# Reshaping a nanobody against an HPt domain

A histidine stands out on the helical surface of this target, an HPt domain-containing protein from unclassified Elusimicrobiota. Around it lie small glycine, alanine and serine residues, tyrosines, leucines and several charged side chains. The binder is a nanobody, numbered straight along its chain rather than by an antibody scheme. All structures and all effects on binding described here are computed, not measured.

Target sequence, possibly one domain of the protein: MPAYKISIDRDLEDLVPAYLENRRKELPEFFALAGAGNFDQLSKAGHKLAGSGGGYGFDRLSELGRRLEELALAEDRQGLEDCLAALKDYLENLEITYS

Starting nanobody: QVQLQESGGGLVQPGGSLRLSCAASGRASSYYAMGWFRQAPGKGREFVASIARSGDYTDYTDSVKGRFTISRDNAKNTMYLQMNNLKPEDTATYYCARAKDLAIGELESFYAHWGQGTQVTVSS

Structure prediction before any mutation:
């Protein structure tokens, strides 16, 4: 599995582990919302996710959040499944260095 | 010790404008999401707007959409609320707050650090 290599500002060292744990805890809910067709709540979740990663080295996470929001608004079930799989892959395969 | 200091409040006529500022201390403050809340006399504190670090991801309560714009300048560790077309119902004490997380949020419980507030009064 390819690793996503991320360089993070050392000032965030105490914040990043909890931030990532919260994002990983959200994954089952995102899959459940998609499976239930709750596109309104999923779109809101995508919006919040998109706002959280940028500028810290998690730009891919913000991009995935934006895609999730757009796909939910379009009610694109296949796109949502693909996006959520990509999000899971990203969050599970991070390699972080602090500098 | 994070400190938040609001400024820019005042008395304004309906239809007028004000720009609020929130200066934050602490180097790490530029990484957190921030928000504005307000409290009218006799009411609970309500969400107004929030902004992520990037400035590109914002959220607003419905009653202020199109009239208020939240922004931030991370180099100055300062957040702003541009309030246009002010209405009497916007009268409140406005508080800035720093989130517990990098993500934006609407709930008071999302925020750990609060300013002292600045008064905005909209009256003819």
């Amino acid at each position: 599995m390819p690793a996503y290599k991320i360089s993070i500002d050392r000032d965030l060292e105490d914040l990043v582990p909890a931030y990532l744990e919260n994002r990983r805890k959200e994954l089952p809910e995102f899959f459940a919302l998609a499976g239930a067709g709750n596109f309104d709540q999923l779109s809101k979740a995508g919006h919040k996710l998109a706002g959280s990663g940028g500028g810290y080295g998690f730009d891919r996470l913000s991009e995935l959040g934006r895609r999730l929001e757009e796909l939910a608004l379009a009610e694109d079930r296949q796109g949502l499944e693909d996006c959520l799989a990509a999000l899971k892959d990203y969050l599970e395969n991070l390699e972080i260095t602090y500098s | 010790q994070v400190q938040l200091q609001e400024s820019g409040g005042g008395l304004v006529q309906p239809g007028g404008s004000l720009r609020l500022s929130c200066a934050a201390s602490g180097r790490a403050s530029s990484y957190y999401a921030m928000g504005w809340f307000r409290q009218a006399p006799g009411k609970g504190r309500e969400f107004v707007a929030s902004i992520a670090r990037s400035g590109d991801y914002t959220d607003y309560t419905d009653s202020v959409k199109g009239r208020f714009t939240i922004s931030r300048d991370n180099a100055k560790n300062t957040m702003y609320l541009q309030m246009n077309n002010l209405k009497p119902e916007d009268t409140a004490t406005y508080y800035c707050a720093r989130a517990k997380d990098l993500a934006i949020g609407e709930l008071e419980s999302f925020y750990a650090h609060w300013g002292q507030g600045t008064q905005v009064t909209v009256s003819s």

In the starting model, the binder's CDR1 rests Y31 against target D9, L12 and Y56, and Y32 against target L15. CDR2 lies over the target stretch from H47 to Y56, with binder Y57 also reaching target R66. In CDR3, D101 forms a salt bridge with target R23, L102 contacts target Y19 and Y56, and I104 leans on target K48.

Each round alters the working design, meaning the best nanobody so far, and is compared with it. Substitutions are always in the binder.

## Round 1: L to S at position 102

With serine at this CDR3 position, predicted affinity rises sharply. The leucine made nonpolar contact with target Y19 and Y56. The serine gives up Y19 but nestles against target S52 and Y56, hydrogen bonding to Y56 and to the backbone of S52. Binder D101 now touches Y19, while binder Y57 loses its bond to target R66.

A small hydroxyl side chain probably suits this spot because it can approach the helix closely and pair with polar groups that leucine cannot. S102 enters the working design.

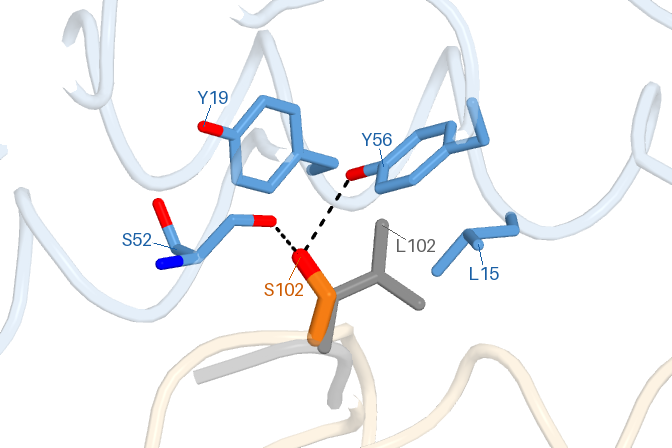
L to S at position 102, with the old side chain gray, the new one orange, and target L15, Y19, S52 and Y56 blue. Only one of the repeated predictions is pictured each time, with dashes for its possible hydrogen bonds; only those that persist from model to model count as bonds in the text.

## Round 2: Y to F at position 32, R to Y at 53, E to D at 106

Placing F32 in CDR1, Y53 in CDR2 and D106 in CDR3 is disfavored by the calculation. F32 touches target L15 just as the tyrosine did. Y53 contacts target S52 and G55 and bonds to the G55 backbone, where the arginine only grazed the surface. Neither acid at 106 has a steady partner.

Elsewhere, binder R27 loses a salt bridge with target D11, and S102 loses its bond to target Y56. These losses may outweigh the gains, but no single substitution can be blamed. The set is dropped.

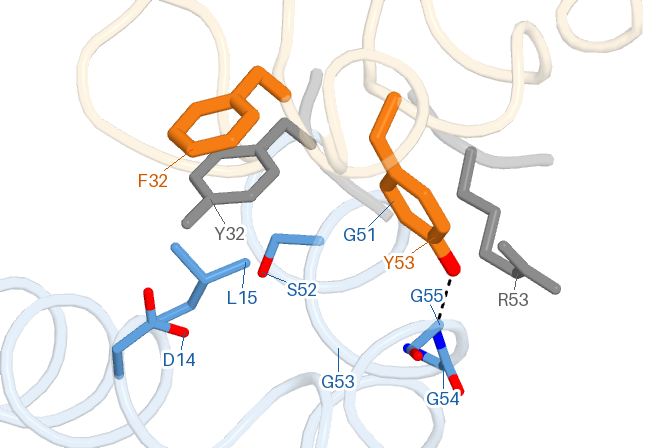
R to Y at position 53 and Y to F at 32, with target D14, L15 and G51 through G55.

## Round 3: Y to M at position 31, D to E at 101, S to A at 102

Together, M31, E101 and A102 are predicted to be severely damaging, and the model cannot place the nanobody reliably. In the working design, Y31 covers target L12 and Y56, while D101 bonds to target N22 and pairs with R23. Glutamate keeps that charge but lengthens its reach, and alanine removes the hydroxyl of S102. Any of these could matter, and none is kept.

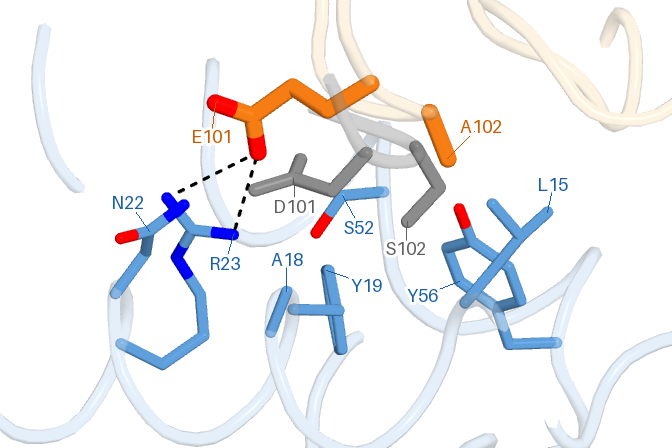
S to A at position 102 and D to E at 101, with target residues including Y19, N22, R23, S52 and Y56.

## Round 4: G to E at position 55

Glutamate at this CDR2 position is computed to be favorable. Neither the old glycine nor the new side chain makes a lasting contact with the target, so the contacts do not explain the gain. An effect on loop shape or overall charge is possible. E55 joins the working design.

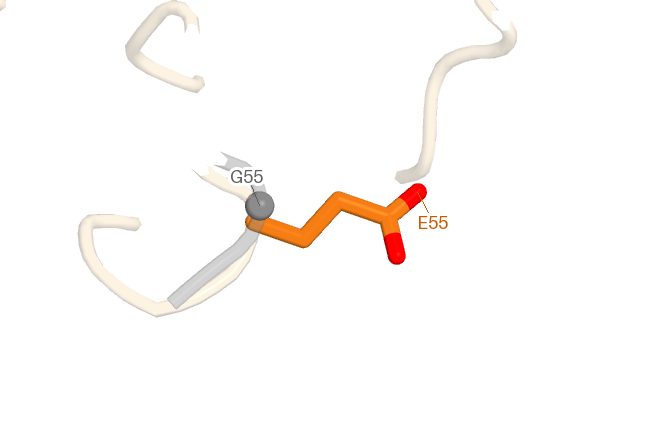
G to E at binder position 55, with no target residue near enough to be drawn.

## Round 5: Y to I at position 31

Isoleucine here in CDR1 leaves predicted affinity essentially unchanged. The tyrosine touched target L12 and Y56, whereas the shorter isoleucine sits on target G55 and Y56. Binder R27 trades its salt bridge with target D11 for one with D14, plus a bond to the D11 backbone. Binder Y57 regains target R66, but Y32 leaves target L15 and D101 leaves target Y19. The exchanges appear to cancel, and the working design keeps Y31.

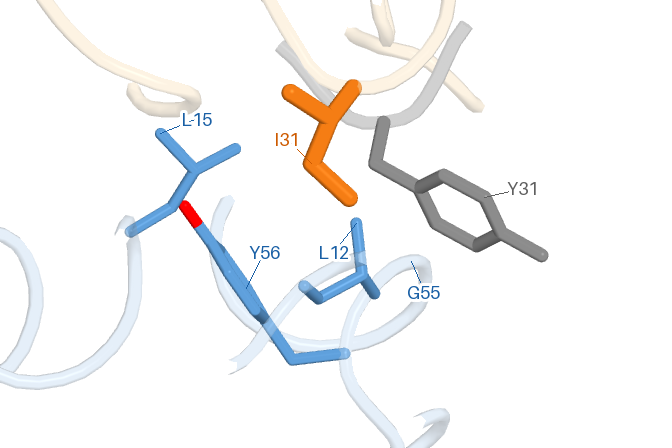
Y to I at position 31, beside target L12, L15, G55 and Y56.

## Round 6: Y to I at position 32, T to V at 58, S to T at 102

Predicted affinity falls steeply with I32, V58 and T102, although little changes in the contacts. I32 still touches target L15, V58 brushes target H47 as threonine did, and T102 reproduces the serine's bonds to target S52 and Y56. Only the contact between binder D101 and target Y19 disappears, which hardly accounts for so large a drop. All three new side chains branch close to the backbone and might strain the loops. They are set aside.

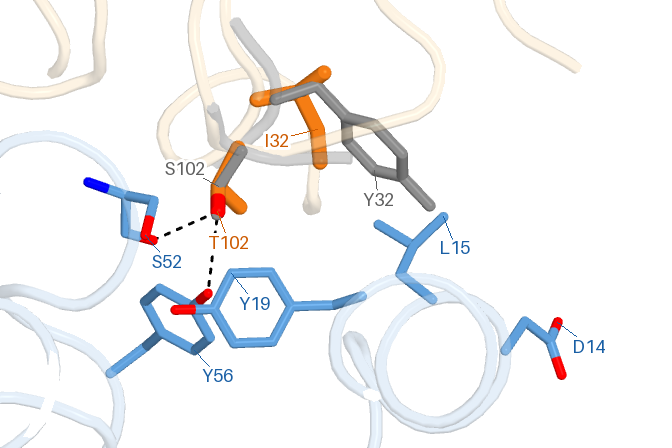
S to T at position 102 and Y to I at 32, with target D14, L15, Y19, S52 and Y56.

## Round 7: T to A at position 58, A to V at 99, S to M at 102

The combination of A58, V99 and M102 is strongly disfavored by the calculation, and no trustworthy complex emerges. T58 had only a faint contact with target H47, and A99 had no steady one. Methionine puts a long side chain with no hydroxyl where serine fitted against target S52. That makes it a plausible cause, though valine could also disturb CDR3 from within. The working design stands.

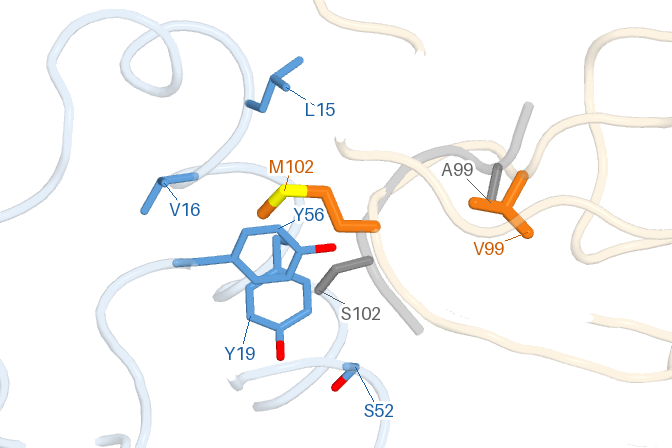
S to M at position 102 and A to V at 99, with target L15, V16, Y19, S52 and Y56.

## Round 8: Y to I at position 57, I to T at 104, E to W at 106

With I57 in CDR2 and T104 and W106 in CDR3, predicted affinity is much lower and the binding geometry is uncertain. Y57 had laid its ring over target H47, A50 and G51. I104 had rested on target K48, with which E106 forms a salt bridge in the working design. Losing a flat ring, a nonpolar contact and a charge pair at once probably weakens this whole side of the interface. Nothing is carried forward.

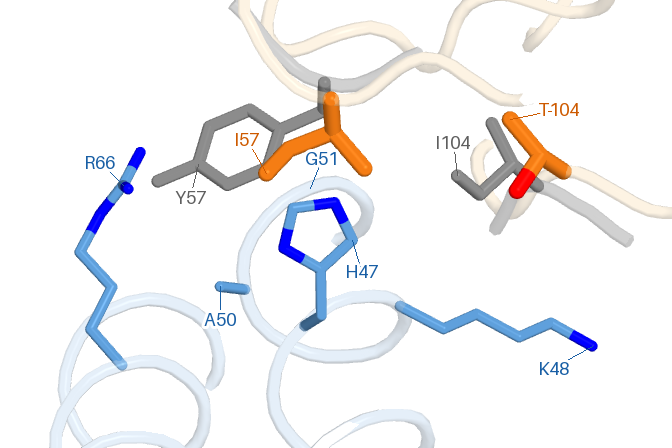
Y to I at position 57 and I to T at 104, with target H47, K48, A50, G51 and R66.

## Round 9: Y to I at position 31, T to H at 58, F to E at 110

Combining I31, H58 and E110 is predicted to be advantageous. I31 again settles on target G55 and Y56, with binder R27 engaging target D11 and D14, and Y57 bonding to target R66. H58 makes a backbone hydrogen bond with target H47, which T58 was only skimming. E110 comes just within reach of target K48, where phenylalanine had no steady contact.

Since I31 alone made no clear difference, the gain probably involves one of the other two or the combination. All three pass into the working design.

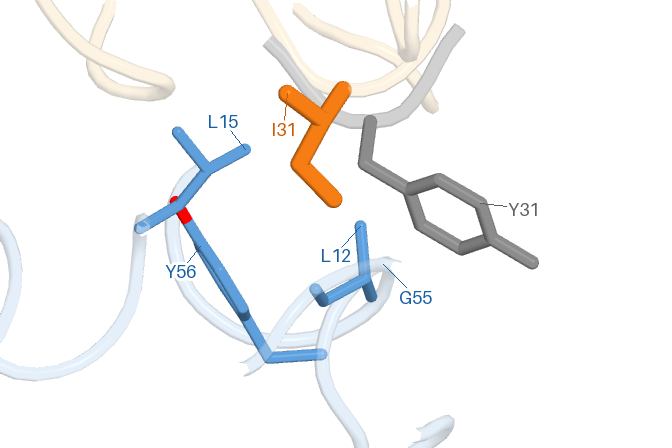
Y to I at position 31, with target L12, L15, G55 and Y56.

## Round 10: Y to H at position 57, D to N at 101, S to R at 102

H57, N101 and R102 are together computed to be highly unfavorable, leaving no dependable model of the complex. Histidine is shorter than the tyrosine that reached target R66. Asparagine lacks the charge that paired with target R23, and arginine brings bulk and positive charge to the close fit at target S52. Their separate effects cannot be told apart, and all are discarded.

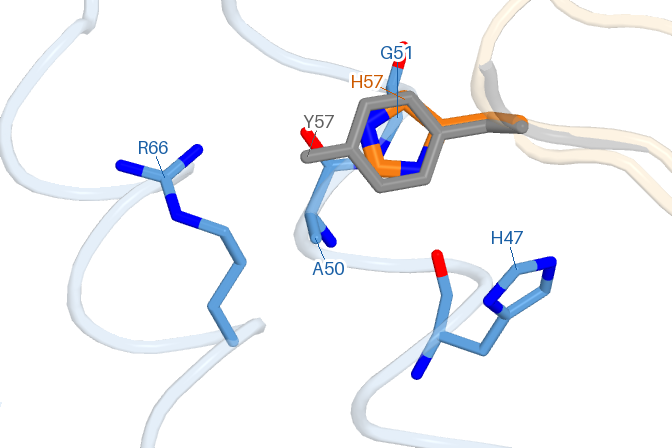
Y to H at position 57, with the variant laid onto the earlier design's pose beside target H47, A50, G51 and R66.

## Round 11: I to R at position 31

Arginine at this CDR1 position lowers predicted affinity. Isoleucine lay against target G55 and Y56. The arginine touches target L12 and Y56 and bonds to the G55 backbone, while binder Y32 and S102 also gain contacts. The cost may come from placing a charge against a largely nonpolar patch, which would fit tyrosine and isoleucine both faring better. I31 stays.

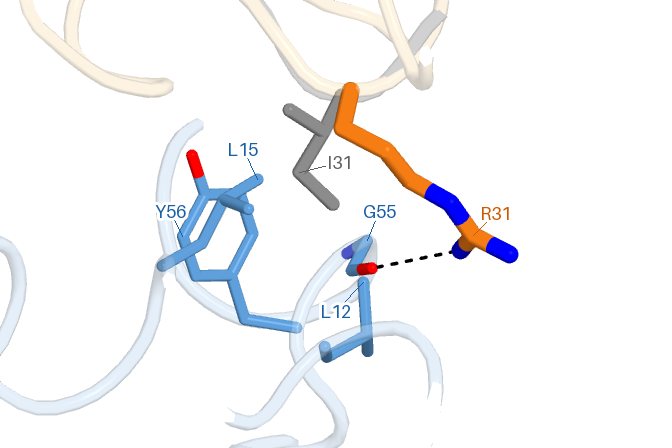
I to R at position 31, beside target L12, L15, G55 and Y56.

## Round 12: I to N at position 31, Y to R at 57, I to G at 104

The calculation strongly disfavors the set of N31, R57 and G104. N31 gives up isoleucine's packing on target G55 and Y56, instead touching L15 and making a backbone bond with Y56. R57 bonds to target H47 and pairs with E69, but it brings a positive charge close to R66, the tyrosine's former partner. G104 has no side chain to lay against target K48. Charge repulsion and lost nonpolar packing could both contribute, and the working design is unchanged.

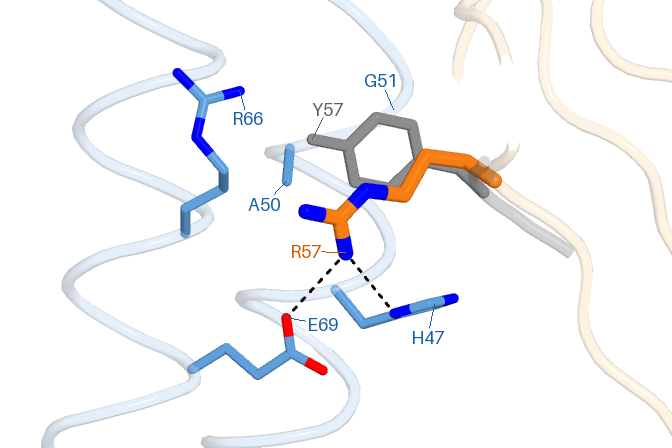
Y to R at position 57, with target H47, A50, G51, R66 and E69.

## Round 13: E to Y at position 110

Tyrosine at this CDR3 position is predicted to be tolerated, with no clear gain or loss. The glutamate was at the edge of contact with target K48, and the tyrosine has no steady partner. Binder E106 picks up a salt bridge with K48, while D101 comes near the like-charged target E26. Position 110 seems to contribute little directly, and E110 remains.

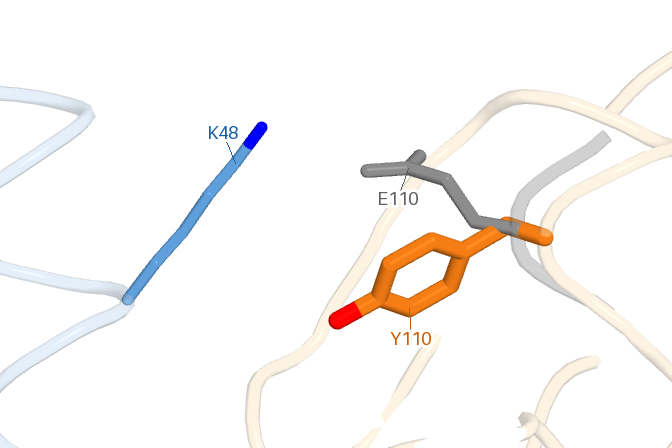
E to Y at position 110, shown with target K48.

## Round 14: A to N at position 103

Predicted affinity is lower with asparagine at this CDR3 position. Alanine lightly touches target R23, K48 and S52. The asparagine hydrogen bonds to target E26 and S52 and presses on K48, but binder Y57 loses its bond to target R66. Filling this space may shift the nanobody at the expense of existing interactions. The working design retains alanine.

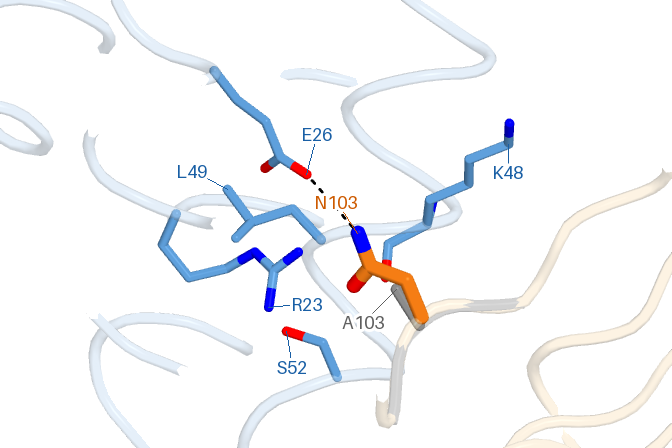
A to N at position 103, among target R23, E26, K48, L49 and S52.

## Round 15: A to F at position 103

Phenylalanine at the same position makes predicted affinity fall a long way. Its ring pushes against target R23, K48, L49 and S52, much more surface than alanine reaches. New contacts also appear elsewhere, including a salt bridge from binder E110 to target K48, yet D101 loses its bond to target N22. Both the polar and the aromatic replacement do worse, the larger one more so, which suggests limited room. A103 is kept.

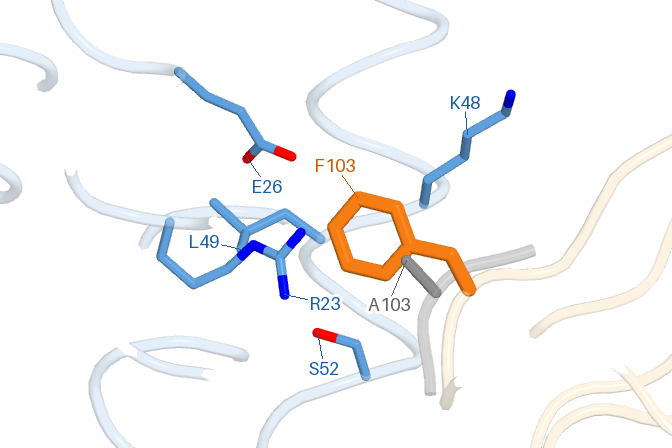
A to F at position 103, among target R23, E26, K48, L49 and S52.

## Round 16: R to Y at position 27, H to N at 58, I to E at 104

Introducing Y27, N58 and E104 is predicted to be very damaging. Y27 keeps the bond to the target D11 backbone and touches L15, but cannot form arginine's salt bridge with D14. N58 loses the backbone bond with target H47. E104 bonds to H47 instead of lying along target K48, which now pairs with binder E110. The new interactions apparently fail to replace the old, though the fault cannot be assigned to one position. The set is not adopted.

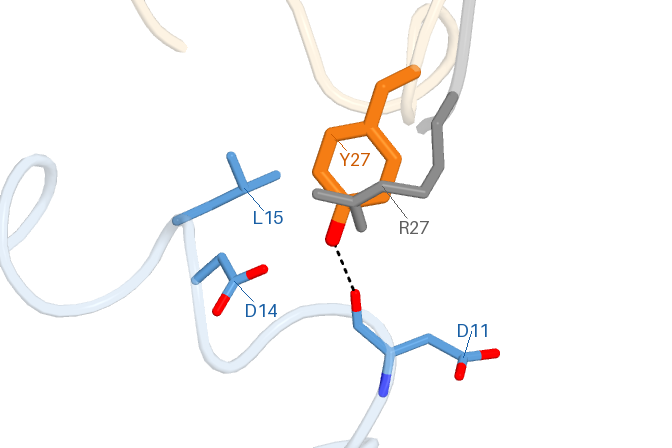
R to Y at position 27, with target D11, D14 and L15.

## Round 17: Y to S at position 57, D to W at 101, I to Q at 104

Predicted affinity is far lower with S57, W101 and Q104, and the nanobody's placement becomes unreliable. Serine is too short to cover target A50 and G51 and reach R66 as tyrosine does. Tryptophan removes the acid facing target N22 and R23, and glutamine makes the contact with target K48 more polar. Each is a possible cause, and none is retained.

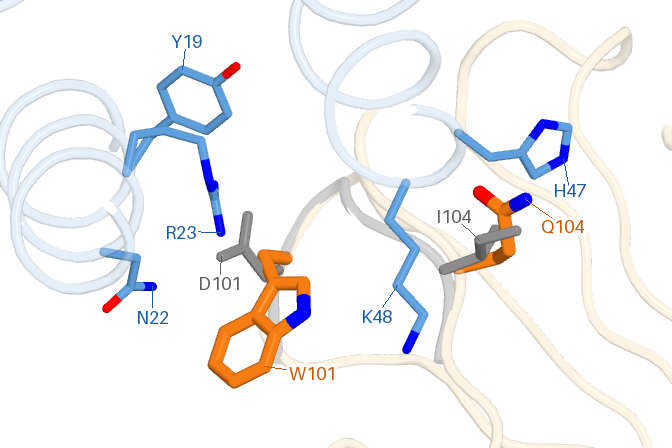
D to W at position 101 and I to Q at 104, with the variant laid onto the earlier design's pose beside target Y19, N22, R23, H47 and K48.

## The resulting nanobody

The best design overall is the one from round 9. It carries Y to I at position 31, G to E at 55, T to H at 58, L to S at 102 and F to E at 110. Its predicted affinity is far higher than that of the starting nanobody, and its interface is modelled with confidence.

Final sequence: QVQLQESGGGLVQPGGSLRLSCAASGRASSIYAMGWFRQAPGKGREFVASIARSEDYHDYTDSVKGRFTISRDNAKNTMYLQMNNLKPEDTATYYCARAKDSAIGELESEYAHWGQGTQVTVSS

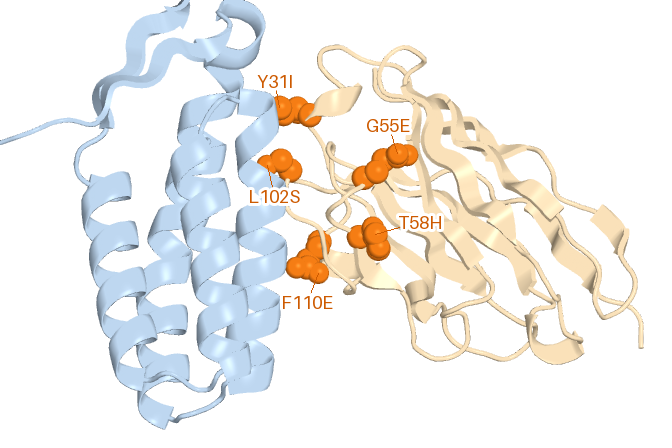
The whole final complex, with the target pale blue, the binder pale orange and the side chains that differ from the start as orange spheres.

## What this target wants from a binder

The predictions favor a compact CDR3 against the target's helices. The clearest evidence is for serine at binder position 102, bonded to the backbone of target S52, and for alanine over larger residues at 103. On either side, the favored model has aspartate at 101 for target N22 and R23, and nonpolar isoleucine at 104 along target K48.

In CDR2, binder Y57 covers target A50 and G51 and bonds to R66, A52 lies against target G51, and H58 makes a backbone bond with target H47. Every variant replacing Y57, D101 or I104 fares far worse in the calculation, but each carries other substitutions, so their individual importance is inferred. Glutamate at binder position 55 is favored without any steady contact.

In CDR1, binder R27 supplies a positive charge for target D14, and position 31 accepts isoleucine or tyrosine against target Y56. The predictions argue against arginine at 31, added bulk at 103 and, less certainly, long side chains at 102 or a positive charge near target R66. Above all, they favor preserving the close fit around target S52 over simply adding contacts.